# Side-chain chemistry of a minibinder for a Streptomyces S1 motif protein

The site on this S1 motif domain-containing protein from Streptomyces posed a mixed chemical problem. Its strands and loops presented aromatic and small aliphatic side chains among charged and polar ones, so a binder had to cover nonpolar surface while leaving the neighbouring polar groups with partners or access to water.

Target sequence: MVNYEWDAVKQEFPFGAEVAGAVERVASFGIFISIEGVRRYGALADVAGMHKRDDDDSVLIWPEVGESITGVVVGHSEHNQQLKLHLT

Starting minibinder, 63 residues: PSEEERIAILAYEIRRMADQLPERLGRIIRRIVDEIEGKGDLQEMMEFYDVVVDHFEEFLAQQ

A model of the two together, with the target as the first chain:
Amino acid sequence: MVNYEWDAVKQEFPFGAEVAGAVERVASFGIFISIEGVRRYGALADVAGMHKRDDDDSVLIWPEVGESITGVVVGHSEHNQQLKLHLT
Amino acid sequence: PSEEERIAILAYEIRRMADQLPERLGRIIRRIVDEIEGKGDLQEMMEFYDVVVDHFEEFLAQQ
């Protein structure tokens, strides 16, 4: 199956791209983000990926639902059709 | 399987993947799976399983 909408999102937001969005939901493992200008697809900033840095204090402060965020694309999840972000 | 059994199966699979990942990442994943299992939240466990699979596939692609 070819999903042109998801392909277009990946082309707009390749690895290293900056993303603006808002916090949609907070979970134990990270935050789900609604991407500015994109309705059908979201992003996730997961704690496990962010812990690759030796800076544990940066992950103890969770933004609130609705809060504006920026991040950098560090991956594309094909099975979830989801951007993977590192918050900046 | 029951909801509790599904949670246990997912937690087992997540821990198996965590044990094959670099030590620091594996420790973080095991801490998170312990927290979700303690809450008994099947939906959150299913979502975390997908996150761990992404990490695991990425790791394997780099081998």

The binder faced the target with its second and third helices. Every structure and binding outcome described here was computed, and none was measured. Each trial was compared with the parent sequence, meaning the best design up to that point.

## 1. E47T

The replacement E47T came out behind in the prediction and was dropped. On the binder's third helix, Glu47 had formed a salt bridge with target Arg25 and rested against target Phe29. The variant could not be placed reliably on the target, but a short, neutral threonine probably lacked both the reach and the charge to engage the arginine.

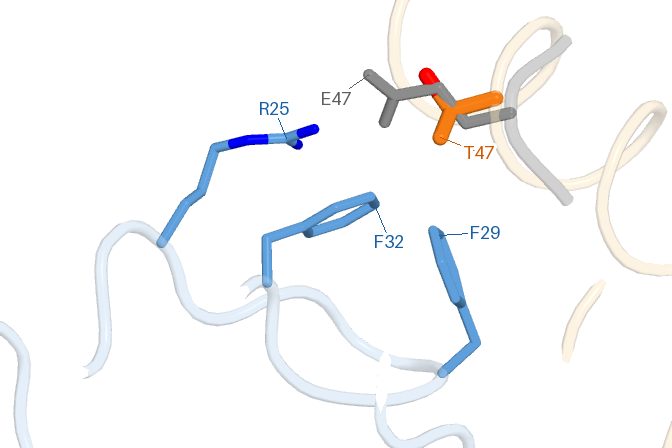
E47T beside target Arg25, Phe29 and Phe32, with the old side chain in gray, the new one in orange and target residues in blue. The close-ups each come from a single predicted structure, whose polar contacts are dashed; some don't hold up in repeat predictions, and the text doesn't count them.

## 2. V51A

V51A was predicted to be damaging, so valine stayed. Binder Val51, in the third helix, had lain against target Phe29 and Asp46. No dependable binding geometry emerged for the variant. Trimming valine to a methyl group plausibly left a gap beside the aromatic ring.

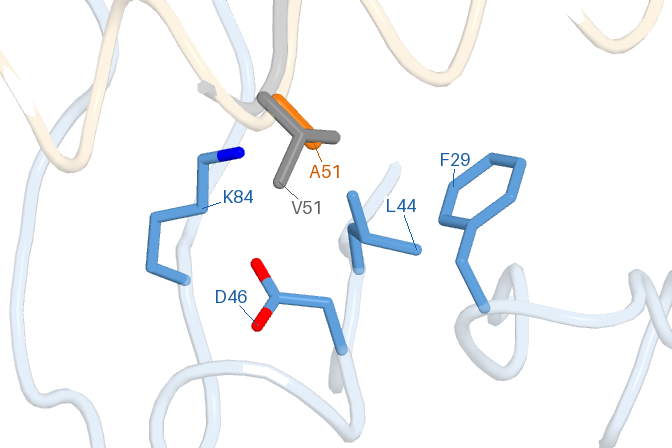
V51A with target Phe29, Leu44, Asp46 and Lys84.

## 3. R24H

R24H was predicted to be tolerated, with no gain to justify keeping it. In the second helix, binder Arg24 had made a hydrogen bond to the backbone of target His51 and a salt bridge with target Asp54. Histidine preserved only the hydrogen bond, suggesting that this salt bridge contributed little.

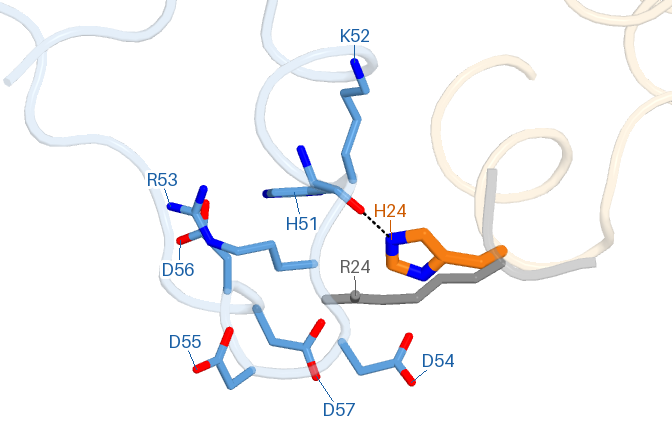
R24H beside the target segment from His51 to Asp57.

## 4. E47A

The predicted effect of E47A was negative, and the parent sequence stood. Alanine removed the carboxylate that had paired with target Arg25 and most of the chain that had touched target Phe29. Its own contacts were uncertain, but together with the threonine result it pointed to a need for glutamate's length, charge or both.

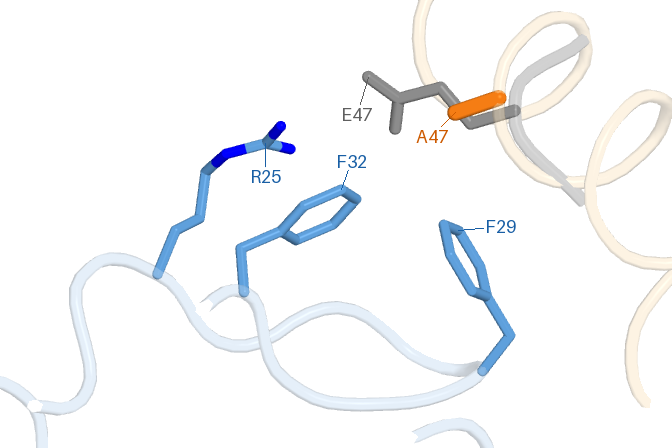
E47A with target Arg25, Phe29 and Phe32.

## 5. F48W

F48W came out ahead in the prediction and entered the parent sequence. Like the phenylalanine before it, Trp48 on the third helix leaned on target Phe29, while binder Val51 gained a contact with target Leu44. The larger indole ring may have filled the space better and settled the helix against the target's strands.

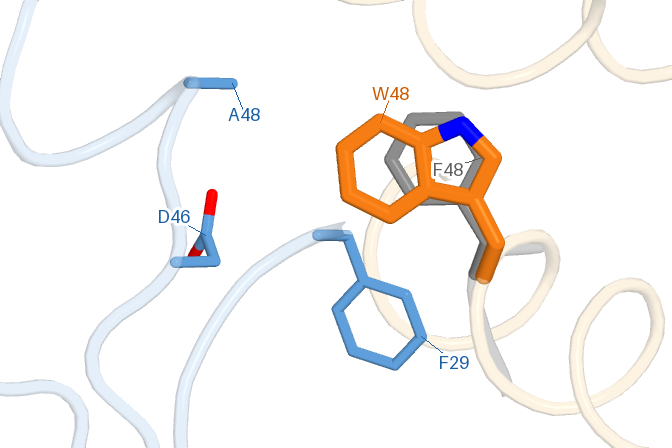
F48W with target Phe29, Asp46 and Ala48.

## 6. D34S

D34S left the prediction about level and was not adopted. Neither aspartate nor serine at this second-helix position made a lasting contact with the target, which probably explained why removing the charge mattered so little.

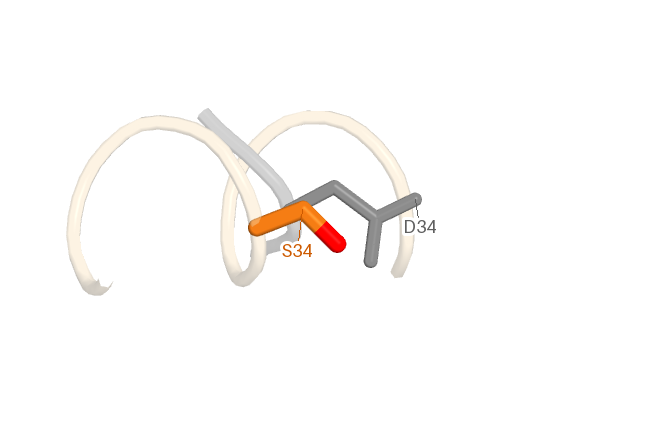
D34S, with no target residue near enough to draw.

## 7. A8K

By the score, A8K was comparable to the parent sequence, which remained unchanged. Position 8 lay in the binder's first helix, without steady target contact before or after the replacement. There appeared to be room for a long, charged side chain, but no partner for it on the target.

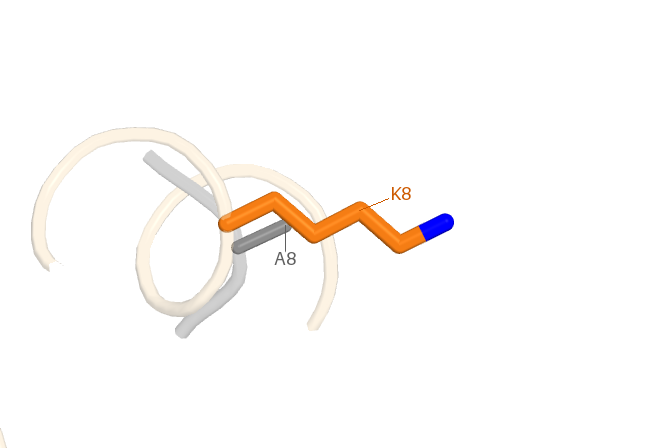
A8K, with no target residue within drawing range.

## 8. K39R, E44W and V51F

Together, K39R, E44W and V51F came out far behind in the prediction and were discarded. Binder Lys39, in the second helix, had only grazed target Ser28. In the third helix, Glu44 had hydrogen-bonded to both the backbone and side chain of that serine and touched target Phe29, while Val51 had nestled among target Phe29, Leu44 and Asp46.

The variant had no reliable placement. Tryptophan could not reproduce the carboxylate's hydrogen bonds, and phenylalanine may have overfilled the valine's space, but the loss could not be assigned to one replacement.

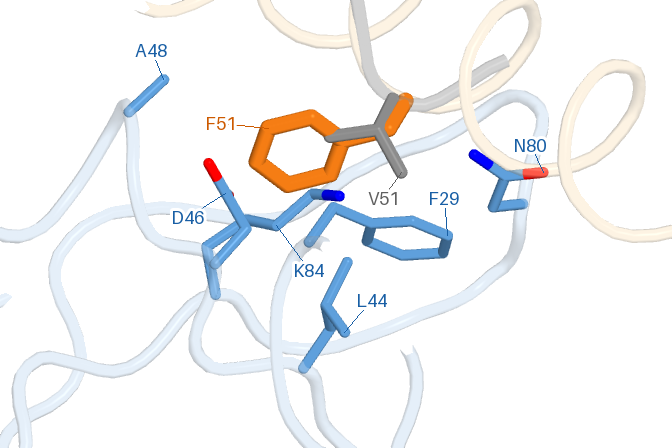
V51F laid onto the earlier design's pose, with target residues including Phe29, Leu44 and Asp46.

## 9. E58R

E58R was inferior by the score and was set aside. Glu58, late in the binder's third helix, had brushed target Lys52. Arginine instead made marginal contact with target Lys84, and binder Val53 lost its contact with target His79. A positive charge near these lysines was probably unfavorable, even though the original contact had been faint.

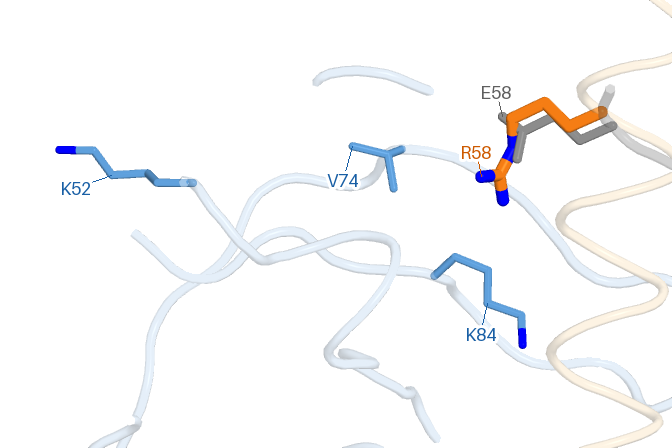
E58R with target Lys52, Val74 and Lys84.

## 10. I28M, V51A and H55S

The combination of I28M, V51A and H55S was predicted to be severely damaging and was not kept. Binder Ile28, in the second helix, had touched target Ala48. In the third, Val51 had covered target Phe29, Leu44 and Asp46, and His55 had hydrogen-bonded to that aspartate while lying against it and Ala48.

The new contacts could not be established. V51A had already been unfavorable alone, and shortening His55 one turn away may have widened the gap, although the share of each replacement remained unknown.

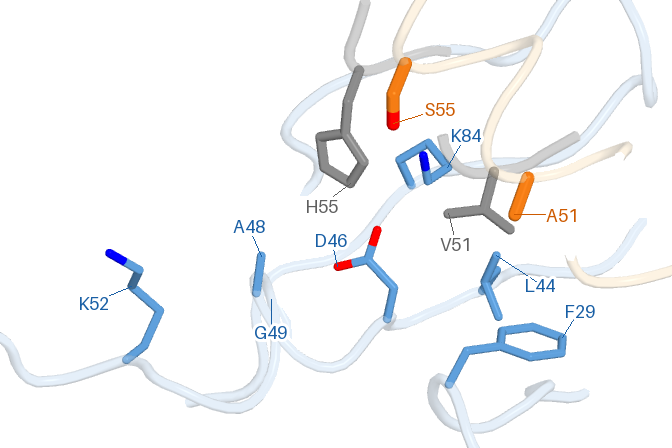
V51A and H55S with target residues including Phe29, Leu44, Asp46 and Ala48.

## 11. S2P, R6Q and D50S

For S2P, R6Q and D50S together, the predicted effect was positive, and all three were carried forward. Binder positions 2, in the opening loop, and 6, in the first helix, had no steady target contact in either form. On the third helix, Asp50 had only skimmed target His79 and Asn80, whereas Ser50 made a hydrogen bond to His79 through its own backbone and also bonded to Asn80. A small, neutral polar residue may have suited this loop better, though the serine was never tested alone.

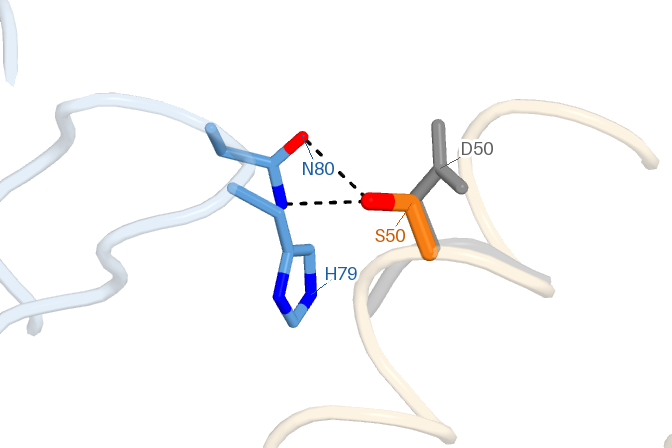
D50S with target His79 and Asn80.

## 12. I32T

I32T was superior by the score and joined the parent sequence. In the second helix, threonine kept isoleucine's contacts with target Phe29 and Val47. Elsewhere, binder Arg24 gained a hydrogen bond to the backbone of target His51 and a contact with target Asp55, and binder Glu35 settled against target Ser28. The smaller, still branched side chain may have let the helix sit more comfortably along these loops.

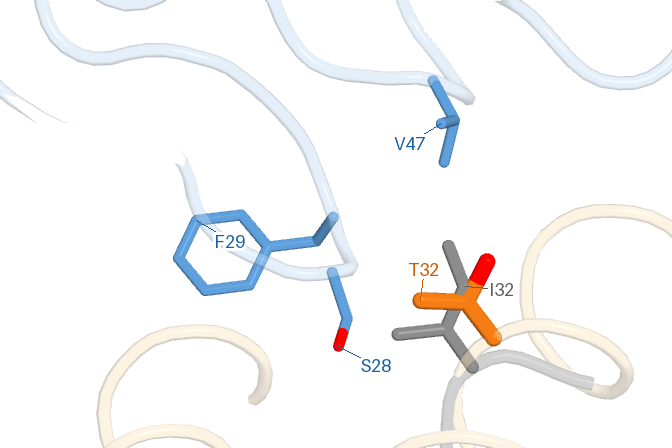
I32T with target Ser28, Phe29 and Val47.

## 13. L25M

The predicted effect of L25M was neutral, so leucine was retained. Leu25, in the binder's second helix, had rested on target Ala48, which methionine scarcely reached. Binder Ile29 picked up a contact with that alanine, while binder Ile28 and Glu44 lost theirs with target His51 and Ala27, respectively. These shifts seemed to balance out or to matter little.

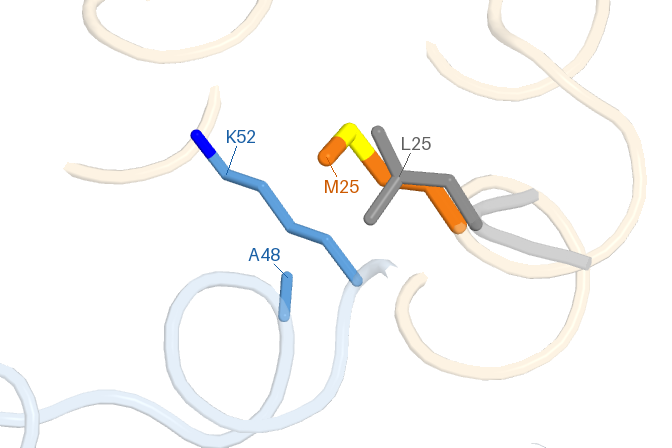
L25M with target Ala48 and Lys52.

## 14. F59Y

F59Y came out about even in the prediction and was not carried forward. Neither ring at this third-helix position engaged the target steadily, so the added hydroxyl apparently found nothing useful to bond with across the interface.

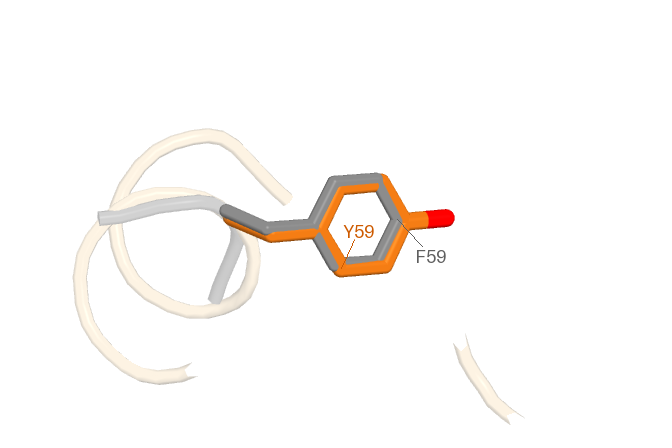
F59Y, with no target residue close enough to show.

## 15. H55Y

H55Y was predicted to be tolerated, but it did not displace the parent sequence. Tyrosine reproduced histidine's hydrogen bond to target Asp46 and its packing against target Asp46 and Ala48. Binder Arg24, Leu25 and Glu35 lost contacts with target Asp55, Ala48 and Ser28, respectively, at no evident net cost. Either ring, each bearing a hydrogen-bond donor, seemed able to serve the aspartate.

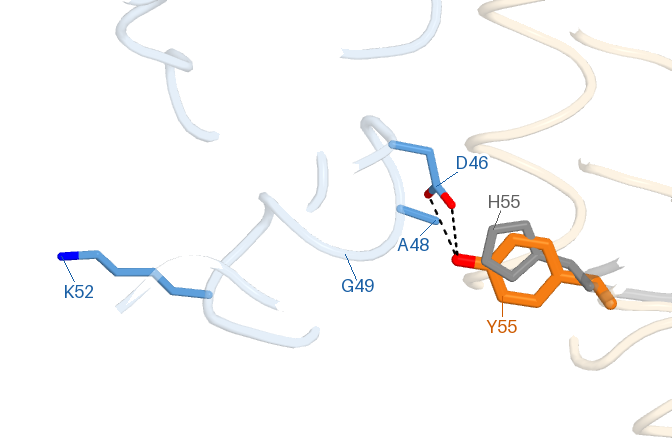
H55Y with target Asp46, Ala48, Gly49 and Lys52.

## 16. I28L, R31M and K39V

The second-helix replacements I28L, R31M and K39V came out behind in the prediction, and none was retained. Binder Ile28 had touched target Val47 and His51, whereas leucine met target Ala48. Binder Arg31 had hydrogen-bonded to the backbone of target Asp57, and Lys39 to target Ser28, but their nonpolar successors made no steady contact. Binder Arg24 also lost touch with target Asp55. Removing the long hydrogen-bond donors was a plausible cause, though it could not be separated from the altered packing.

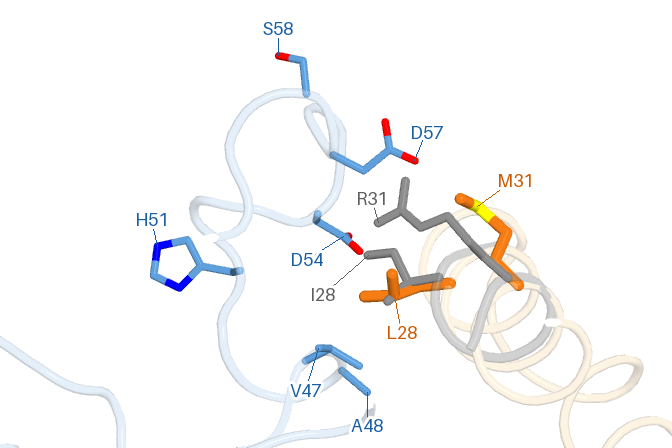
I28L and R31M with target residues including Val47, Ala48, His51 and Asp57.

## 17. E35Q, E44K and E58F

With E35Q, E44K and E58F, the predicted effect was strongly negative, leaving the parent sequence in place. Binder Glu35 had rested on target Ser28, and binder Glu58 had formed a salt bridge with target Lys52. Binder Glu44 had lain along target Ala27, Ser28 and Phe29, hydrogen-bonding to the serine's backbone and hydroxyl.

No trustworthy arrangement of the complex was obtained. Lysine's side chain cannot accept hydrogen bonds as glutamate's does, making E44K a likely contributor, but both trials that altered Glu44 also changed other positions.

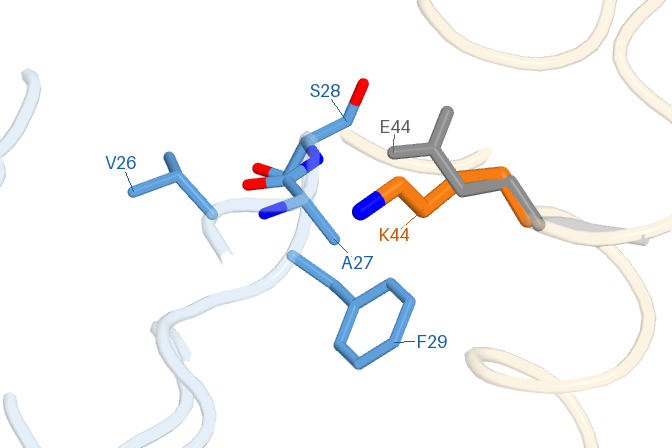
E44K laid onto the earlier design's pose, with target Val26, Ala27, Ser28 and Phe29.

## 18. E35I

E35I was predicted to be advantageous and was adopted. Glu35, in the second helix, had packed against target Ser28, which isoleucine only brushed. Binder Arg24 lost its hydrogen bond to the backbone of target His51 and its contact with target Asp55, and binder Leu25 parted from target Ala48. The contacts did not explain the improvement.

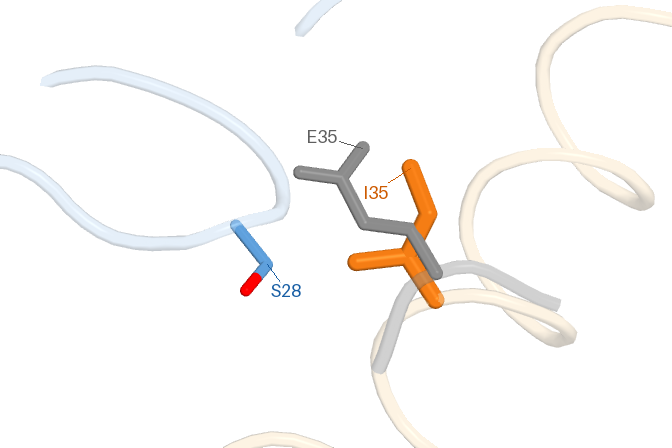
E35I with target Ser28.

## The resulting design and the target's preferences

The best design overall came from trial 18 and carried S2P, R6Q, I32T, E35I, F48W and D50S. It came out far ahead of the starting design in the prediction, with a confidently modelled interface.

Final sequence: PPEEEQIAILAYEIRRMADQLPERLGRIIRRTVDIIEGKGDLQEMMEWYSVVVDHFEEFLAQQ

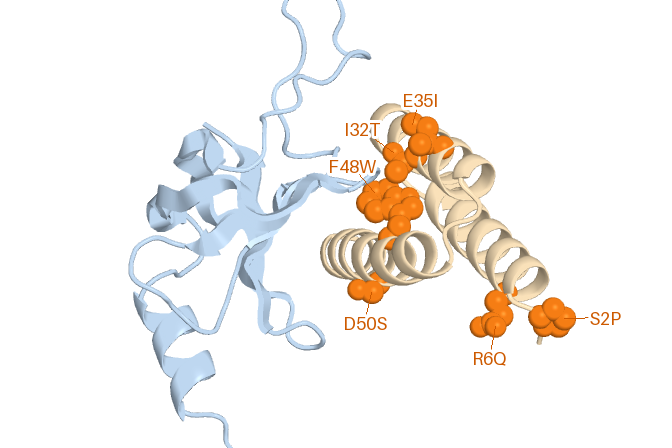
The whole final complex, with the target in pale blue, the binder in pale orange and side chains that differ from the start as orange spheres.

The predictions favored a binder that surrounded target Phe29 with side chains of well-matched size: a large aromatic at position 48, a compact threonine at 32, and valine rather than alanine at 51. Binder Ile36, never varied, completed this cluster. Isoleucine was preferred to glutamate at nearby position 35, for reasons that remained unclear.

Around that centre, the favored designs supplied specific polar partners. Binder Glu47 paired with target Arg25, Glu44 and Lys39 bonded to target Ser28, and Arg31 reached the target's loop backbone, finally at Ser58. Binder Ser50 engaged target His79 and Asn80, while the untested binder Asp54 bonded to target Ser77. At position 55, either histidine or tyrosine provided a donor for target Asp46.

The predictions argued against short, neutral residues at binder position 47, shrinking Val51, and placing arginine at 58 near the target's lysines. On the less direct evidence of combined replacements, they also discouraged removing the Glu44 carboxylate, putting a bulky ring at 51, shortening His55, or making positions 31 and 39 nonpolar. Single replacements away from the interface offered no predicted gain in binding.